Designing an antibody Fv against an archaeal SCP2 domain protein

Target, an SCP2 domain-containing protein from a Methanomicrobia archaeon: MYTLLKQLGIEAEEKGKQELEGPAKAIKTAFYRVLAPIVFNIQTETECYCYIFQKDGSVTLLTELDDKPDVTLIGPYEEVLYLLQTRDKERFEMAQRTRTIKIDTNTFQGSLAVTKLREMFL

Starting Fv: VH: QVQLLQGGAGLLKPSETLSLTCAVYGGSVRKYYWSWIRQPPGKGLEWIGEIDNFGTTYYNPSLESRISISVDTSKNQVFLRVRFVTAADTAVYFCSGSGYTNVYYTGPAIWGQGTMVTVSS VL: DIVMTQSPLSLPVTPGEPASISCRSSQSLPDEYGRNQLVWYLQKPGQAPHLLIYLASNRASGVPGRFSGSGSGTDFTLKISRVEVEDVGVYYCMQLLEMPYTFGQGTKLEIK

Modelled complex:
């Protein structure tokens, strides 16, 4: 899982920095300008991770949970791995409906950030 | 240490609207999925529905046209409404918080004390 | 809807004796990851239900070790190795595989 999350983090950082450097549209950059820093925990029964998204588009990946996340993805290791590998939006929504995974919005900023985070990873 | 305190009207006439509240203490209403379960006197349990942390509702098809479940995050409260009640809706109504243990959904885990609702015949 | 059938419906026991409660589902309860989507509750007299067992076999926090759950597919069992007076009440199984979630009829455990 670590190698996948590192690659997704690099992709998210590259895209975010391009969005910040290009012709700014308020809605496309609101995640960085208004909401960031955003702390995104990923919790499985065997492995735990944390992304930190900075206002400048920098993305840090840690191999531990942060104590004060904004958003937490919770689910079994194999399900979370499969969903992030395939990036299948419909399967992700099904996994939420069946309670196989959960997305916690731990803060108000987290609740506003979820749409952008889905775009980054799905 | 999350605790649920239920409130609302206990005696109704047929065709009235049942309105129940569930106040959440010692935790955030946003941390749980919320279910309503009822139990007619001397009978078993019936799942009414659930609302997730994004506000999506799931209702028992047997009641779906008559019920609504909602959450007010500013008041840290959960609500149940049941329209057009009949004597068949006489039951104890429980609110419950559904959560995850480790990473697995456990279903209803934290329960309110229950509210007895009587619909006159 | 998935129908949950419990037996026995009434279970008189003497304190210190074992007890066994059966729950059968009309459909196989393992999800696509093999997890048995079944929970057990105890409703003590005058109280709300209390979660005992989740995923068929895992004890909830604070549940005494004398409670154990087992089974797979459509047949599940709750066992109490030595019944105590405080264990009286109605036991329910509940399936969590698909909505609407459904309960068994209940098993009333009583002291002889």
């Amino acid at each position: 899982m670590y190698t996948l999350l590192k690659q997704l983090g690099i992709e998210a950082e590259e895209k975010g920095k391009q969005e910040l450097e290009g012709p700014a549209k308020a809605i496309k950059t609101a995640f960085y300008r208004v909401l960031a820093p955003i702390v995104f925990n990923i919790q499985t029964e065997t492995e735990c991770y944390c992304y930190i998204f900075q206002k400048d588009g920098s993305v840090t990946l840690l191999t531990e949970l942060d104590d004060k996340p904004d958003v937490t993805l919770i689910g079994p290791y194999e399900e979370v791995l499969y969903l992030l590998q395939t990036r299948d939006k419909e399967r992700f929504e099904m996994a939420q409906r069946t309670r196989t995974i959960k997305i916690d919005t731990n803060t108000f900023q987290g609740s506003l950030a979820v749409t952008k985070l889905r775009e980054m990873f799905l | 240490q999350v605790q649920l305190l239920q409130g609302g009207a206990g005696l109704l006439k047929p065709s009235e609207t049942l309105s129940l509240t569930c106040a959440v203490y010692g935790g955030s209403v946003r941390k749980y999925y919320w279910s309503w379960i009822r139990q007619p006197p001397g009978k078993g349990l019936e799942w009414i529905g659930e609302i997730d942390n994004f506000g999506t509702t799931y209702y028992n098809p047997s009641l779906e046209s008559r019920i609504s479940i909602s959450v007010d995050t500013s008041k840290n409260q959960v609500f149940l409404r049941v329209r057009f009640v009949t004597a068949a809706d006489t039951a104890v109504y429980f609110c419950s918080g559904s959560g995850y243990t480790n990473v697995y959904y456990t279903g209803p885990a934290i329960w309110g004390q229950g509210t007895m609702v009587t619909v006159s015949s | 809807d998935i129908v949950m059938t419990q037996s026995p419906l009434s279970l008189p026991v003497t304190p210190g004796e074992p007890a066994s409660i059966s729950c059968r589902s009309s459909q196989s309860l393992p999800d696509e990851y093999g997890r048995n989507q079944l929970v057990w509750y105890l409703q003590k007299p005058g109280q709300a239900p209390h979660l005992l067992i989740y995923l068929a076999s895992n004890r909830a926090s604070g549940v005494p070790g004398r409670f154990s759950g087992s089974g797979s597919g459509t047949d599940f069992t709750l066992k109490i190795s030595r019944v105590e007076v405080e264990d009286v009440g109605v036991y329910y199984c509940m399936q969590l595989l698909e909505m609407p979630y459904t309960f068994g009829q209940g098993t009333k455990l009583e002291i002889k």

The site combined a helical face (Glu79, Arg91, Met94, Ala95, Thr98), a loop running into a strand (Arg99 to Asn106), and a patch formed by Gln43 to Glu45 and Ile74 to Pro76. Binder residues carry H: or L: for the heavy or light chain, numbered sequentially along each; unprefixed residues belong to the target. All structures and effects here were computed, and none was measured.

1. Mutant H:K31Y/L:Y33F was predicted to bind more strongly than the starting Fv and became the running best. In CDR-H1, H:Tyr31 kept the lysine's backbone hydrogen bond to Lys102, while also lying against Asp104 and hydrogen bonding to Asn106. In CDR-L1, L:Phe33 gave up the tyrosine's hydrogen bond to Glu79 but still touched it, and reached Tyr82, Leu83, Ala95 and Thr100. A plain ring plausibly suited these largely nonpolar neighbours, though either substitution could have supplied the gain.

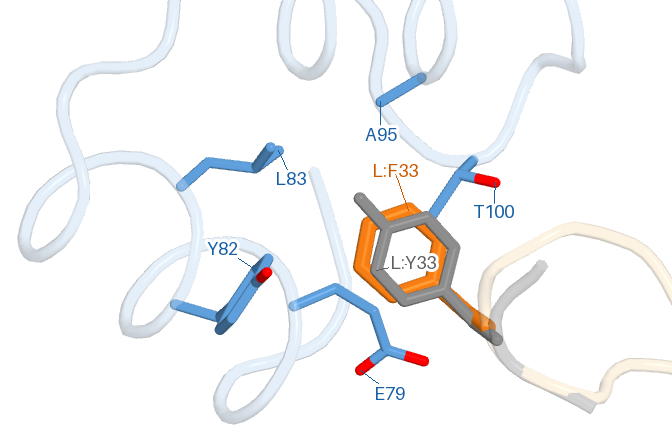
L:Y33F among Glu79, Tyr82, Leu83, Ala95 and Thr100, with the old binder laid onto the new pose, the old side chain gray, the new one orange and target residues blue. Dashes in these pictures mark polar contacts in a single prediction; some don't hold up in repeat predictions, and the text doesn't count them.

2. For binding, H:E50V/H:Y104F was predicted to be severely detrimental relative to the running best. H:Glu50 in CDR-H2 had formed a salt bridge with Arg99, and H:Tyr104 in CDR-H3 had hydrogen bonded to Glu45 and rested on Pro76. Valine lacks the charge and phenylalanine the hydroxyl for those polar links. The mutant could not be placed reliably on the target, so its contacts were unknown.

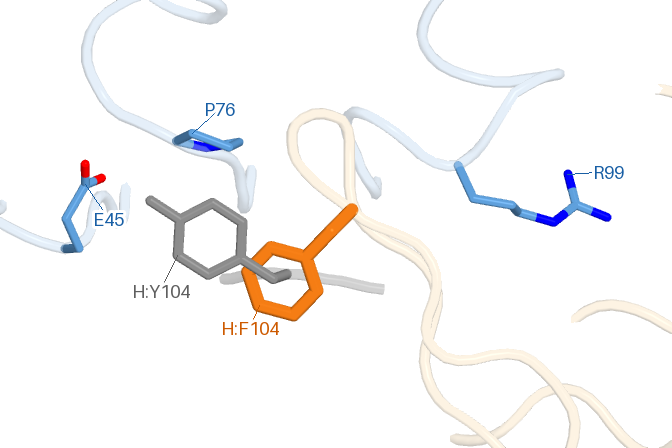
H:Y104F near Glu45, Pro76 and Arg99, laid onto the earlier design's pose.

3. Under H:Y100F/L:D31G/L:F33M/L:R35Y, predicted affinity held roughly steady, and the running best stayed. In CDR-H3, H:Phe100 still lay along Arg99 and Lys102 but lost the tyrosine's hydrogen bonds to the backbone of Arg99 and Ile101. L:Gly31 dropped the aspartate's faint contact with Thr98 and Thr100. L:Met33 exchanged Tyr82 and Leu83 for Arg91 and Met94, and L:Tyr35 replaced a salt bridge to Glu79 with packing on Thr100. Gains and losses may have cancelled.

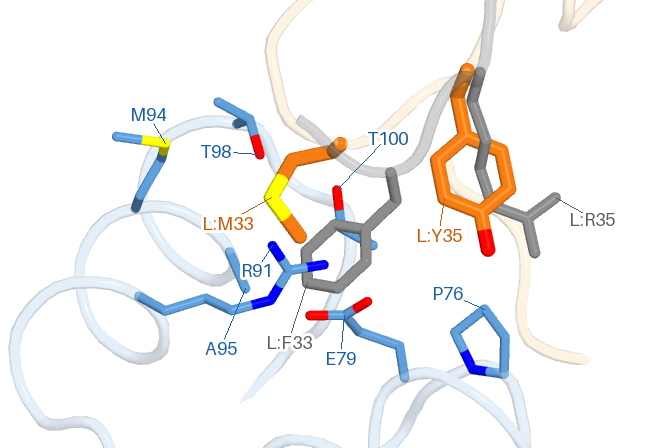
L:F33M and L:R35Y with Pro76, Glu79, Arg91, Met94, Ala95, Thr98 and Thr100.

4. There was reason to expect that H:Y31H/H:Y100F weakened binding, and it was set aside. The smaller H:His31 kept the backbone bond to Lys102 but no longer reached Asp104 or Asn106. H:Phe100 again lacked the hydroxyl that had bonded to the target's backbone. Since mutant 3 had carried H:Y100F without a net penalty, either the histidine cost something here or the light-chain substitutions had compensated there.

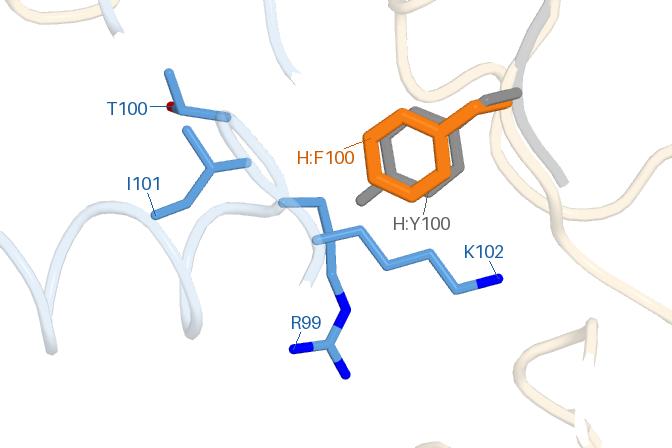
H:Y100F beside Arg99, Thr100, Ile101 and Lys102.

5. The CDR-L1 pair L:D31N/L:N36D was modelled as beneficial for binding and was carried forward. L:Asp31 had only grazed Thr98 and Thr100, whereas L:Asn31 hydrogen bonded to Thr100. An amide can donate as well as accept a hydrogen bond, which may explain the better fit. L:36 made no lasting contact in either form, but an indirect contribution remained possible. H:Val103 also picked up Gln43.

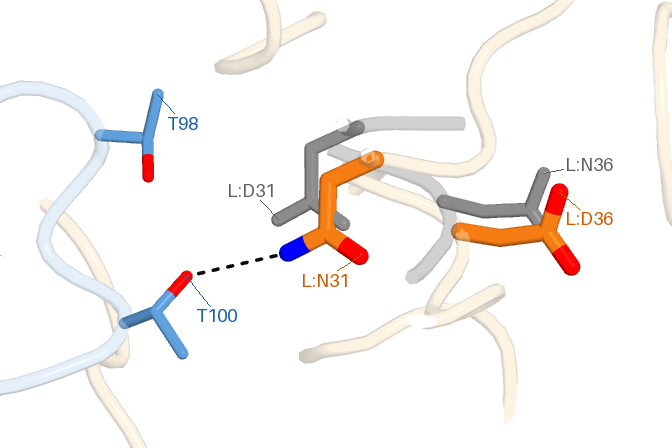
L:D31N and L:N36D with Thr98 and Thr100.

6. With H:V103P/L:F33Y, computed affinity fell sharply below the running best. H:Val103 in CDR-H3 had nestled against Gln43 to Glu45 and Ile74 to Pro76; proline, which constrains the backbone, kept only Glu45, Gly75 and Pro76. The restored L:Tyr33 lost Tyr82 and Leu83 without regaining its original bond to Glu79. The hydrogen bonds from H:Tyr104 to Glu45 and L:Asn31 to Thr100 also vanished, suggesting a wider disturbance.

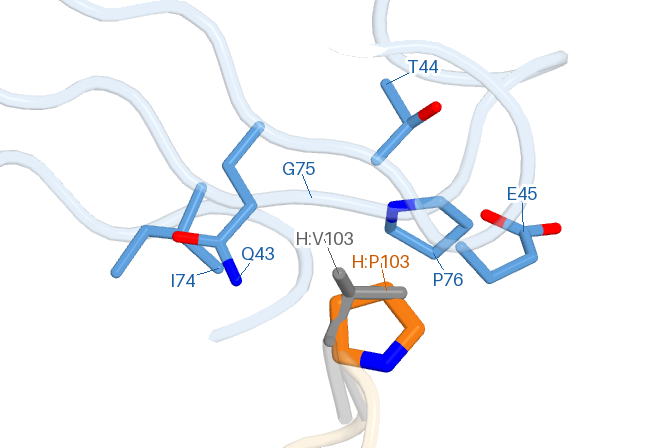
H:V103P against Gln43, Thr44, Glu45, Ile74, Gly75 and Pro76.

7. Mutant H:Y33W/H:V103T was expected to bind more weakly and was not kept. H:Tyr33 in CDR-H1 had touched Arg99 and Lys102, but the bulkier tryptophan touched only Arg99. H:Thr103, close to valine in shape, hydrogen bonded to Glu45 and the Gly75 backbone while losing Gln43 and Pro76. New hydrogen bonds need not pay off, because polar groups must shed water to form them, though the tryptophan could equally have caused the decline.

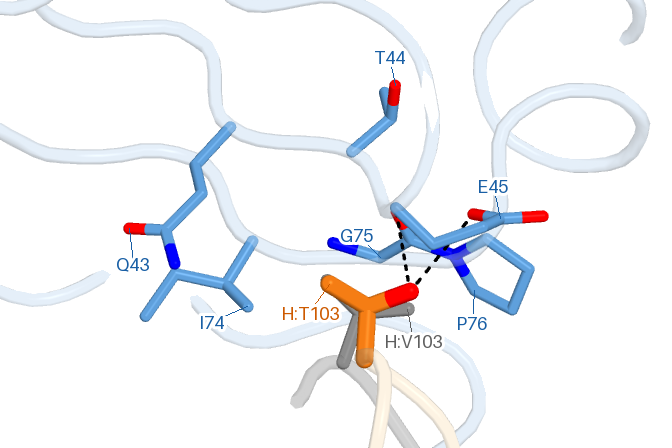
H:V103T against Gln43, Thr44, Glu45, Ile74, Gly75 and Pro76.

8. In the prediction, L:R35Y/L:A60L was beneficial for binding, and it became the running best. L:Tyr35 surrendered the arginine's salt bridge with Glu79 and settled against Thr100, while L:60 in CDR-L2 stayed clear of the target. Elsewhere, H:Tyr105 gained a hydrogen bond to Arg99, H:Tyr104 lost its bond to Glu45, and L:Phe33 moved from Tyr82 and Leu83 to Arg91 and Met94. The gain may have come from this overall rearrangement; the salt bridge, at least, appeared dispensable.

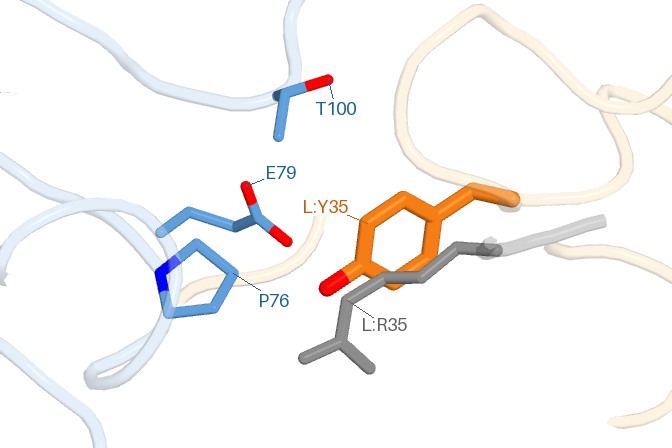
L:R35Y with Pro76, Glu79 and Thr100.

9. Under H:R30T/H:Y31N/H:N53W/L:E32Y, modelled affinity changed little, leaving the running best in place. H:Thr30 lost the arginine's bond to the Asn106 backbone, and H:Asn31 lost all the tyrosine's contacts with Lys102, Asp104 and Asn106. In CDR-H2, H:Trp53 traded hydrogen bonds to Asp104 and the Ile103 backbone for packing on Lys102. L:Tyr32 touched Met94, as the glutamate had. Either the new rings compensated or the bonds along this strand mattered little.

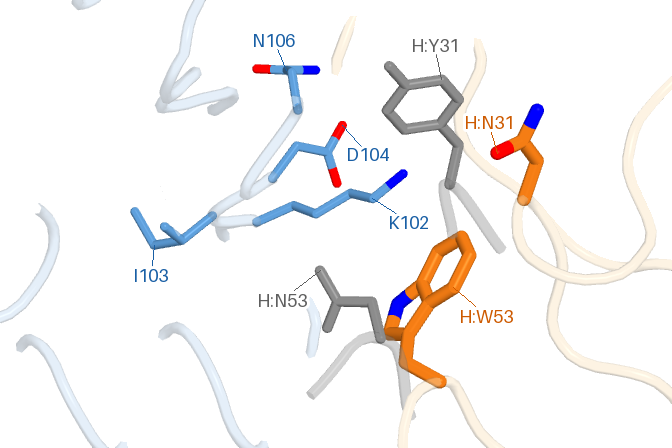
H:Y31N and H:N53W with Lys102, Ile103, Asp104 and Asn106.

10. There was reason to expect much weaker binding from H:E50Y/H:F54I, which was discarded. Tyrosine removed the charge that had paired H:Glu50 with Arg99, and isoleucine removed the CDR-H2 ring that had rested on Ile103 and Thr105. No dependable pose emerged. As in mutant 2, the salt bridge was a suspect, although a second substitution again clouded the reading.

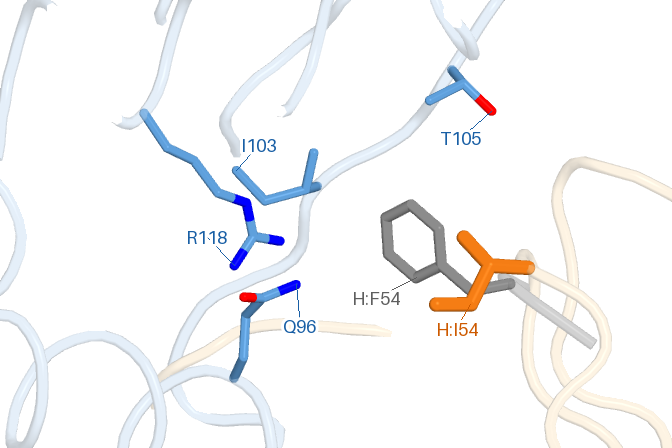
H:F54I near Gln96, Ile103, Thr105 and Arg118, laid onto the earlier design's pose.

11. As far as predicted binding went, H:Y33M/H:E50N was strongly detrimental. Methionine replaced the ring lying against Arg99 and Lys102, and asparagine, though polar, offered Arg99 no countercharge. The binding geometry was again unresolved. Hydrophobic, aromatic and neutral polar replacements of H:Glu50 had now each accompanied a large decline, which pointed to the negative charge without isolating it.

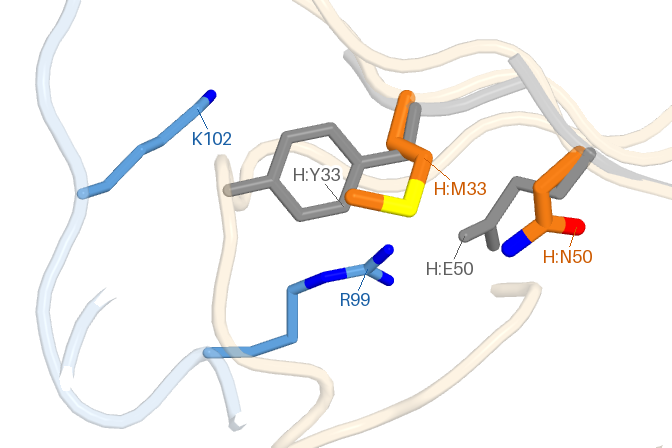
H:Y33M and H:E50N near Arg99 and Lys102, laid onto the earlier design's pose.

12. With H:N53G/H:T56N/H:T101Y/L:Y101F, predicted affinity went up, giving a new running best. H:Gly53 abandoned the asparagine's bonds to Ile103 and Asp104. H:56 in CDR-H2 and H:101 in CDR-H3 had no stable contact before or after, and L:101 in CDR-L3 merely brushed Arg99 with either ring. H:Phe54 also left Ile103 and Thr105, and H:Tyr33 left Lys102. The contacts did not explain the improvement; a change in loop shape was one possibility.

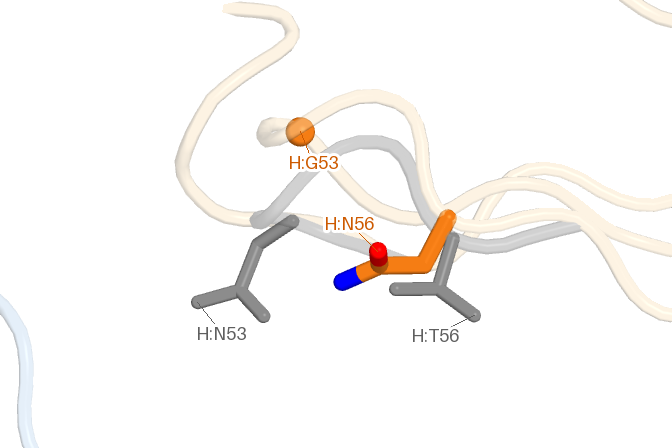
H:N53G and H:T56N, with the old binder laid onto the new pose and no target residue near enough to draw.

13. Mutant H:Y105V/L:E32D was expected to bind far more weakly than the running best and gave no trustworthy pose. H:Tyr105 in CDR-H3 had both packed against Arg99 and hydrogen bonded to it, a dual role that valine cannot fill. Aspartate shortened the side chain that had touched Met94. Losing another partner of Arg99 seemed the likelier cause, but the two effects were not separated.

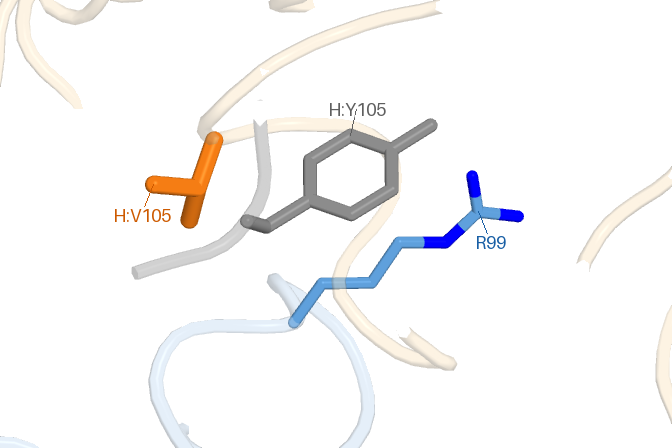
H:Y105V near Arg99, laid onto the earlier design's pose.

14. The pair H:V103I/L:N31D was computed to be highly detrimental to binding, and it too lacked a reliable pose. Isoleucine added a carbon where valine had fitted against Gln43 to Glu45, Ile74 and Gly75, while aspartate removed the amide bonded to Thr100. Earlier designs had docked with L:Asp31, so crowding at H:103 was plausible, though unproven.

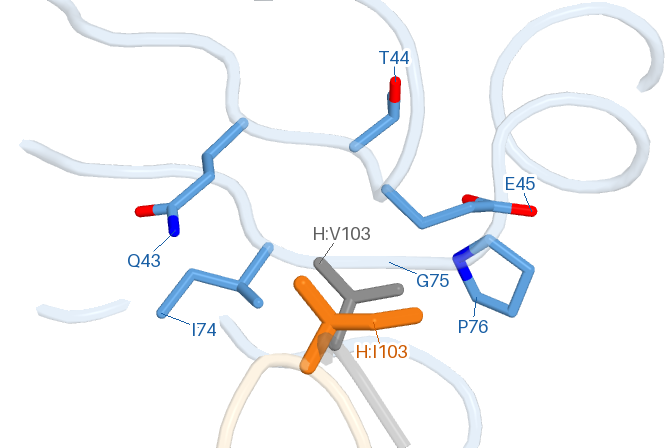
H:V103I with Gln43, Thr44, Glu45, Ile74, Gly75 and Pro76.

15. Under L:N31R/L:F33Y, predicted affinity dropped steeply, and the running best stood. The long L:Arg31 lost the bond to Thr100 and found no steady partner. L:Tyr33 hydrogen bonded to Arg91 but lost Met94, as did its neighbour L:Glu32, and L:Tyr35 shifted from Glu79 toward Pro76. Together with mutants 1 and 6, this suggested that a hydroxyl at L:33 was unhelpful, although it was never changed alone.

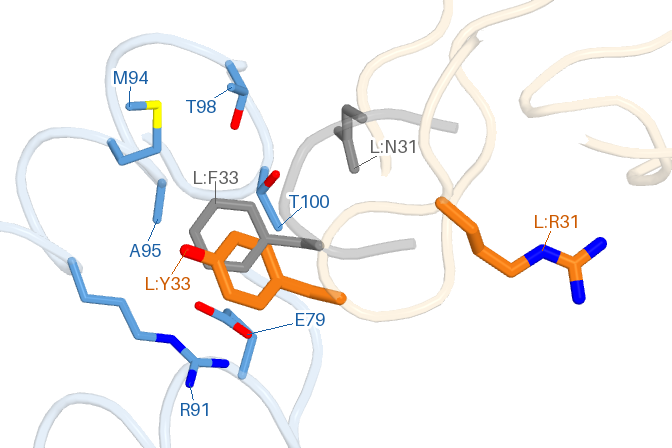
L:F33Y and L:N31R with Glu79, Arg91, Met94, Ala95, Thr98 and Thr100.

The best design overall was mutant 12, predicted to bind far better than the start. It carried H:K31Y/H:N53G/H:T56N/H:T101Y and L:D31N/L:Y33F/L:R35Y/L:N36D/L:A60L/L:Y101F.

Final Fv: VH: QVQLLQGGAGLLKPSETLSLTCAVYGGSVRYYYWSWIRQPPGKGLEWIGEIDGFGNTYYNPSLESRISISVDTSKNQVFLRVRFVTAADTAVYFCSGSGYYNVYYTGPAIWGQGTMVTVSS VL: DIVMTQSPLSLPVTPGEPASISCRSSQSLPNEFGYDQLVWYLQKPGQAPHLLIYLASNRLSGVPGRFSGSGSGTDFTLKISRVEVEDVGVYYCMQLLEMPFTFGQGTKLEIK

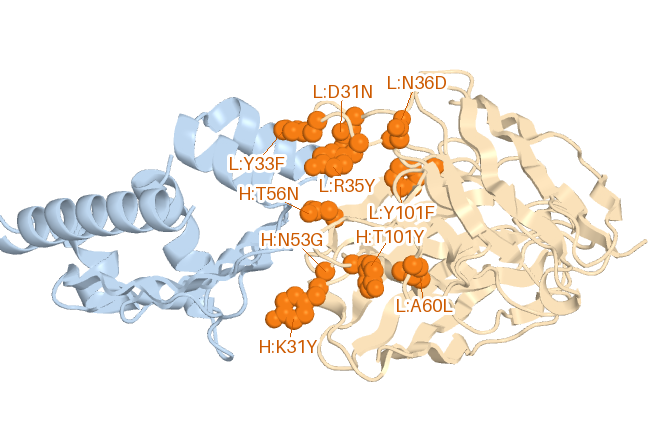
The whole final complex, with the target pale blue, the binder pale orange and side chains that differ from the start as orange spheres.

Because substitutions always came in groups, the preferences at single positions remained inferences. The predictions favored surrounding Arg99 with a carboxylate at H:50 and tyrosines at H:33, H:100 and H:105. They favored a compact valine at H:103 against Gln43 to Glu45, Ile74 and Gly75, with H:Tyr104 on Pro76. On the helical face they favored a nonpolar side chain at L:33, with phenylalanine retained and methionine apparently tolerated, alongside an amide at L:31 and a tyrosine at L:35 to engage Thr100. H:Tyr31 fitted along Lys102, Asp104 and Asn106, but contacts on this strand seemed more negotiable, as did the salt bridge to Glu79. The changes to avoid, on these predictions, were neutralizing H:50, removing the ring at H:105, putting proline, threonine or isoleucine at H:103, and placing tyrosine at L:33 or a charge at L:31.